# Mutating a minibinder against ferrous iron transport protein A

The target is ferrous iron transport protein A from Bacillota.

Target sequence: MQDAVKPLSDLTPGQSGRVVAVGGSTGLRQRLIAMGVTPGAWLIVRKYAQFGDPMEINIRNYALSIRRKDARDIQVDTRQEQQS

Starting binder: QSDLLWLLRYVAENNGKARLPPEQAKAIMRHKFEVAKESLGDPEQRRFVRGFREIDRVDPERIAAFAKEHGLSDQEKENLTRQVEAMKAVLAEQ

Every structure and outcome here reflects how a prediction model sees the interface, and none comes from a laboratory measurement.

## Around target P54

The first mutant, S39→N, ranks better than the starting binder. In a binder loop, S39 only grazes target D53 and P54, whereas the longer asparagine rests against P54. Binder Q45 also gains contact with that proline, and binder E44 no longer sits near the like charge of target E56. Closer packing and less repulsion may both help. This mutant becomes the reference, the best design so far, on which new mutations are made and judged.

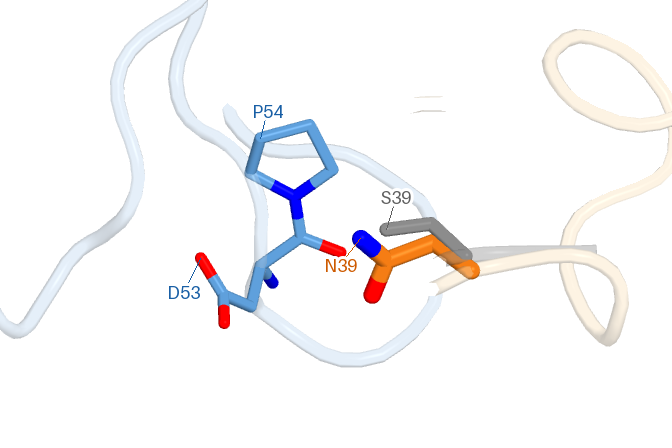
S39→N beside target D53 and P54, with the old side chain gray, the new one orange and target residues blue. The close-ups each come from a single predicted structure, whose polar contacts are dashed; a bond that most other predictions lack is treated as absent in the text.

Q45→T, in binder helix 3, is predicted to be very damaging. The short, branched threonine loses glutamine's contact with target P54, and binder D42 loses its hydrogen bond to the backbone of target Q50. Reach appears to matter here, and Q45 stays.

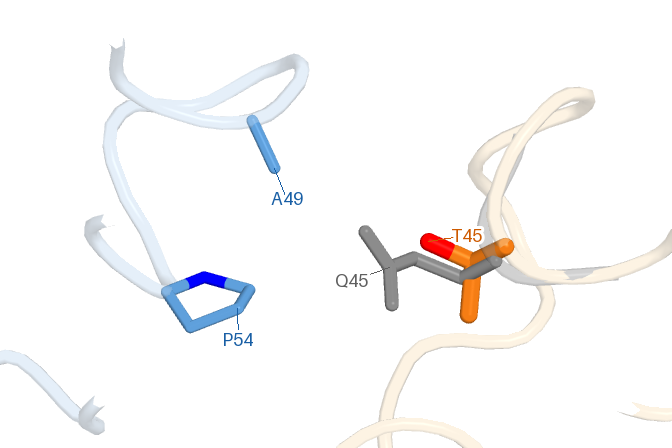
Q45→T with target A49 and P54.

## The target strand from Y62 to S65, and a site outside the interface

With L20→A, computed binding goes down. This binder loop position still touches target Y62, and the backbones of binder A20 and R19 now hydrogen-bond to it, while binder Q24 loses its bond to the same tyrosine. The new bonds probably cannot replace the broad nonpolar surface that leucine offers an aromatic ring.

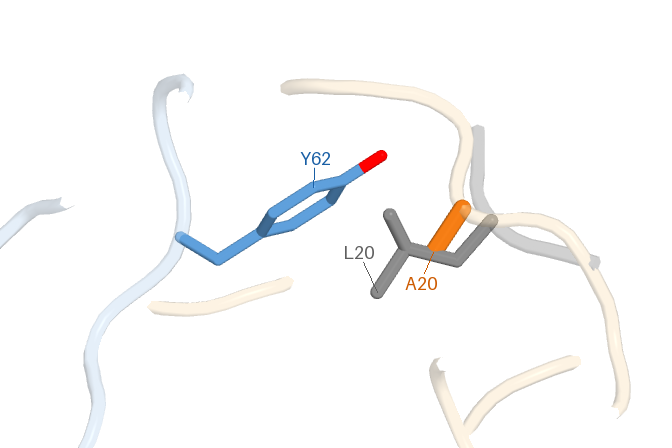
L20→A next to target Y62.

K32→N, in binder helix 2, is predicted to stabilize the complex. Lysine hydrogen-bonds to target S65; asparagine bonds to the backbone of both A63 and S65 and lies against L64. A short amide can donate and accept hydrogen bonds, which plausibly suits the exposed backbone of a strand. Nearby contacts rearrange, with binder Q24 losing two hydrogen bonds and binder N14 switching from target A63 to N58. N32 joins the reference.

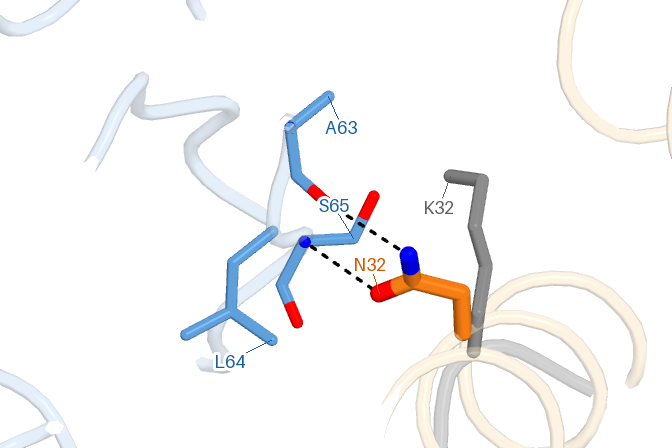
K32→N alongside target A63, L64 and S65.

Predicted binding is essentially unchanged by L5→E in binder helix 1. Neither side chain makes a lasting contact with the target, which may explain the indifference, although binder A18 loses touch with target N61. The reference keeps L5.

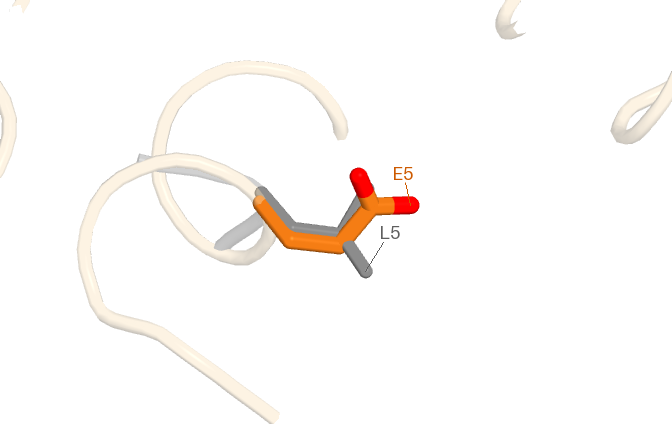
L5→E, with no target residue near enough to be drawn.

## Binder helix 2 and its flanking loops

H31→R ranks far worse than the reference. In helix 2, binder H31 sits against target M35 and L64 and hydrogen-bonds to the backbone of S65. With arginine, the binder cannot be placed reliably, so there are no new contacts to interpret. A long, charged side chain may fit poorly in this partly nonpolar spot.

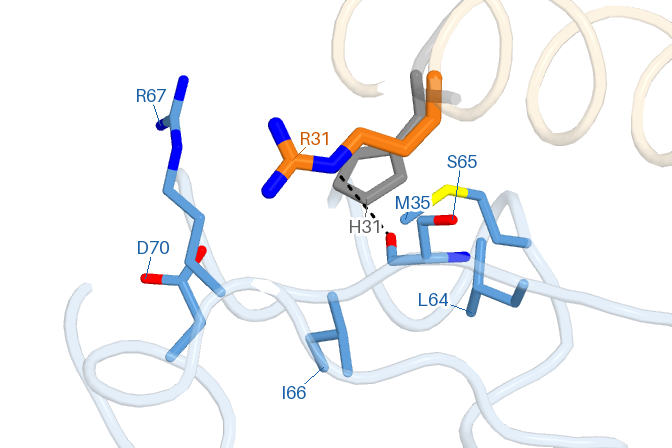
H31→R among target M35, L64, S65 and R67.

The double mutant V35→I/P43→K is predicted to be tolerated, without a gain. In helix 2, isoleucine touches the same target residues as valine: P54, S65 and R67. Binder position 43, in helix 3, only brushes target Q50 as either proline or lysine. Binder N32 and D42 lose some packing, and neither mutation is kept.

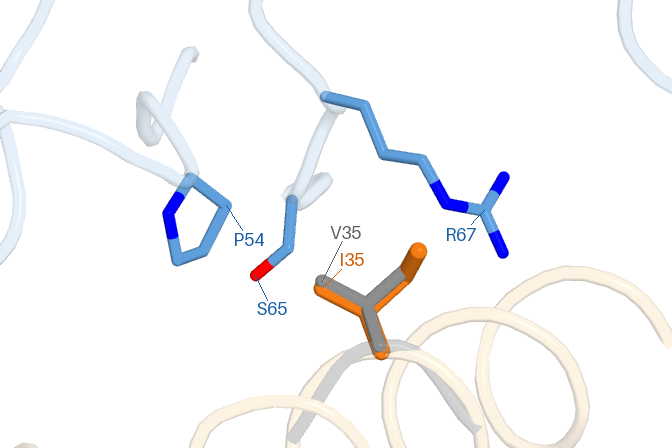
V35→I against target P54, S65 and R67.

Predicted binding is reduced by H31→V. Valine preserves the packing against target M35 and L64, but its side chain cannot hydrogen-bond to the S65 backbone. Contacts also shift elsewhere, yet the simplest reading is that nonpolar contact alone is insufficient at binder position 31.

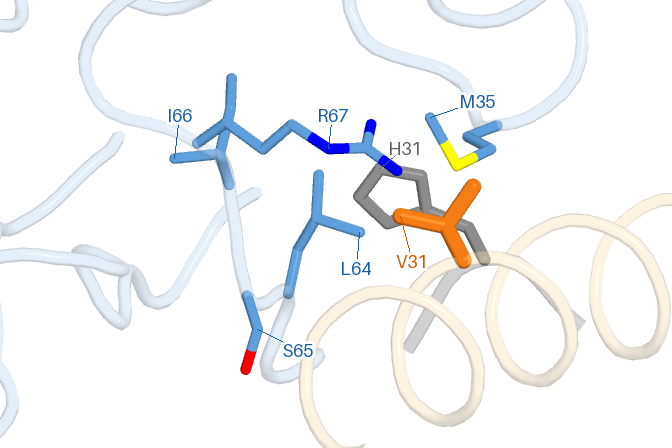
H31→V near target M35, L64 and S65.

A18→F, in the binder loop before helix 2, is predicted to destabilize the complex. The ring finds no partner beyond target N61, which alanine already touches. Binder N15 shifts its packing from target Y62 to A63, and binder K17 loses N61. The added bulk may disturb the loop, though the mixed gains and losses give no clear cause.

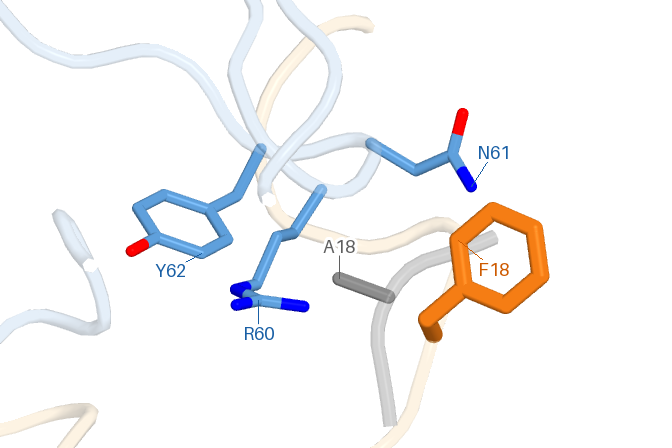
A18→F beside target R60, N61 and Y62.

Computed binding goes down sharply with I28→E. Binder I28, in helix 2, nestles against target M35 and Y62, while the mutant yields no dependable bound arrangement. Burying a carboxylate against these largely nonpolar side chains would strip away its water without supplying an opposite charge, a likely source of the penalty.

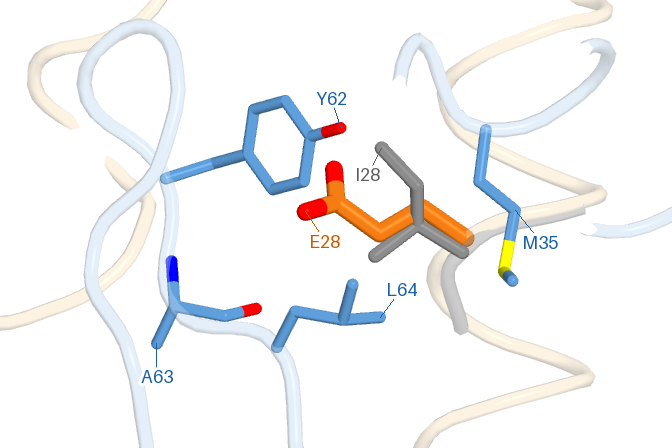
I28→E laid onto the reference's pose, with target M35, Y62, A63 and L64.

N39→W ranks about level with the reference. Tryptophan extends this binder loop's contact from target P54 to F51 and D53 as well, while binder D42 loses contact with target A49. Touching more residues does not necessarily improve a prediction, and N39 remains.

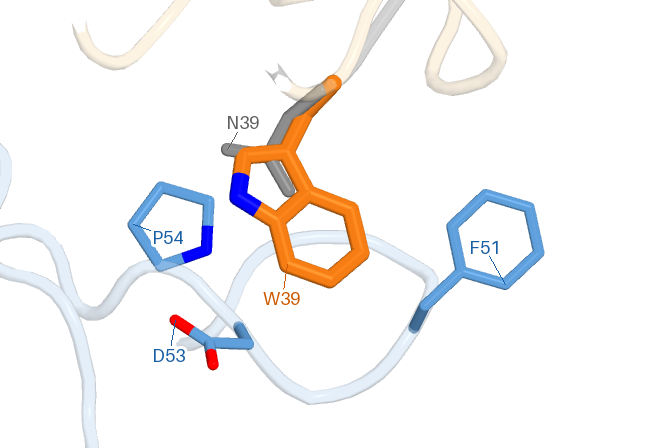
N39→W with target F51, D53 and P54.

H31→N/Q83→T is predicted to be advantageous. Like histidine, binder N31 contacts target M35 and L64 and hydrogen-bonds to the S65 backbone. In helix 5, T83 forms a hydrogen bond to target Y62, where Q83 has no stable partner. Among other shifts, binder A25 and A27 gain packing, and binder N14 regains its backbone bond with target A63. Neither mutation is tested alone, so the credit belongs to the pair, and both enter the reference.

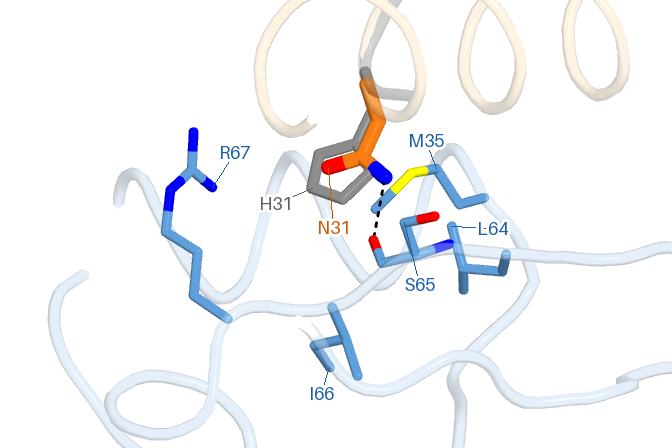
H31→N facing target M35, L64 and S65.

Predicted binding is greatly reduced in N31→V/E38→I. Valine at binder position 31 again keeps the packing but forfeits the bond to the target S65 backbone. Farther along helix 2, isoleucine still touches target R67 but cannot replace glutamate's salt bridge to it. Both polar losses plausibly contribute, though their shares cannot be separated.

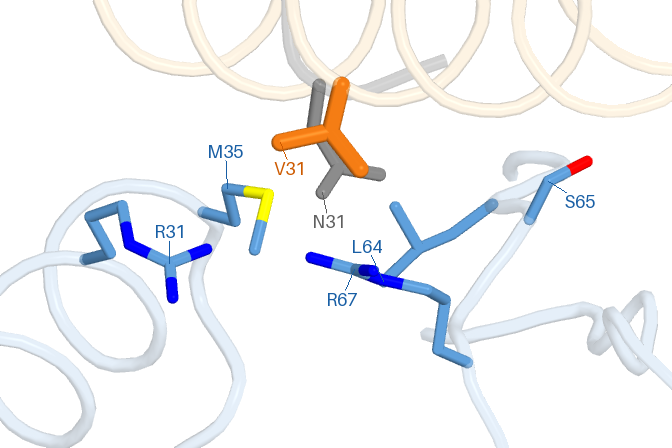
N31→V with target M35, L64, S65 and R67.

## The loops at either end of the interface

D42→K is predicted to be tolerated despite reversing a charge. Binder D42 hydrogen-bonds to the backbone of target Q50; lysine also does so, while leaning on Q50 and bonding to the backbone of D53. These additions bring no clear gain, perhaps because holding a flexible lysine in place has a cost. D42 is retained.

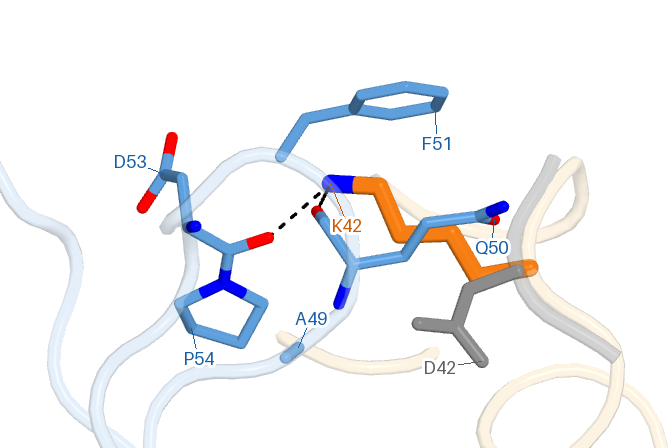
D42→K near target Q50 and D53.

The L20→E mutant ranks worse. Glutamate touches target R60 and Y62 just as leucine now does, but forms no salt bridge with the arginine, and binder I28 and N31 both lose contact with target L64. Together with the alanine result, this suggests that position 20 benefits from a sizeable nonpolar side chain.

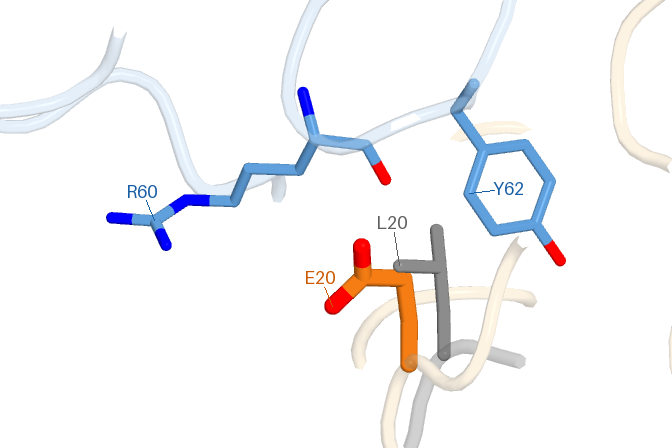
L20→E beside target R60 and Y62.

N39→S/R50→E leaves predicted binding about unchanged. Serine once more only skims target D53 and P54, and binder E44 is again close to target E56. Binder position 50, in helix 3, has no persistent target contact with either residue. Given the earlier gain from N39, a loss might be expected, and the contacts do not explain its absence. Neither mutation is adopted.

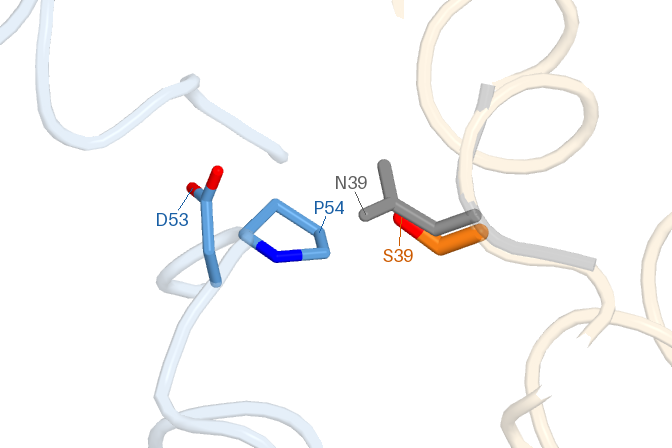
N39→S next to target D53 and P54.

## The whole interface

The best design overall carries H31→N/K32→N/S39→N/Q83→T. It ranks far better than the starting binder, and its interface is predicted with confidence.

Final binder: QSDLLWLLRYVAENNGKARLPPEQAKAIMRNNFEVAKENLGDPEQRRFVRGFREIDRVDPERIAAFAKEHGLSDQEKENLTRTVEAMKAVLAEQ

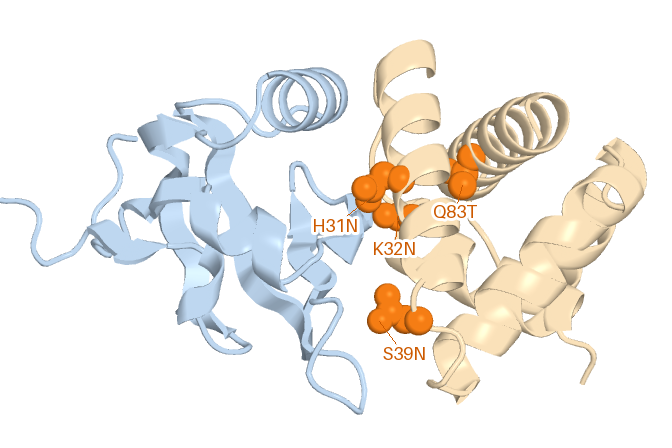
The final complex, with the target pale blue, the binder pale orange and side chains that differ from the start as orange spheres.

The predictions favor a binder that covers target M35, Y62 and L64 with nonpolar side chains while hydrogen-bonding to the adjacent strand backbone. Binder L20 and I28 supply nonpolar cover, and compact polar residues at 31 and 32, both asparagine in the best design, meet the backbone of target S65 and A63. Binder T83 adds a bond to target Y62, though its benefit is seen only together with N31.

Around target P54, the predictions favor binder Q45 and a residue larger than serine at 39, with weaker evidence for the latter. They are also consistent with keeping an acidic residue at binder 38 opposite target R67. Binder positions 5, 35, 42, 43 and 50 tolerate the mutations tried, some only in pairs, without improvement.

The changes to avoid, by these predictions, are a negative charge at binder 20 or 28, shorter side chains at 20 or 45, a bulky ring at 18, and either arginine or valine at 31.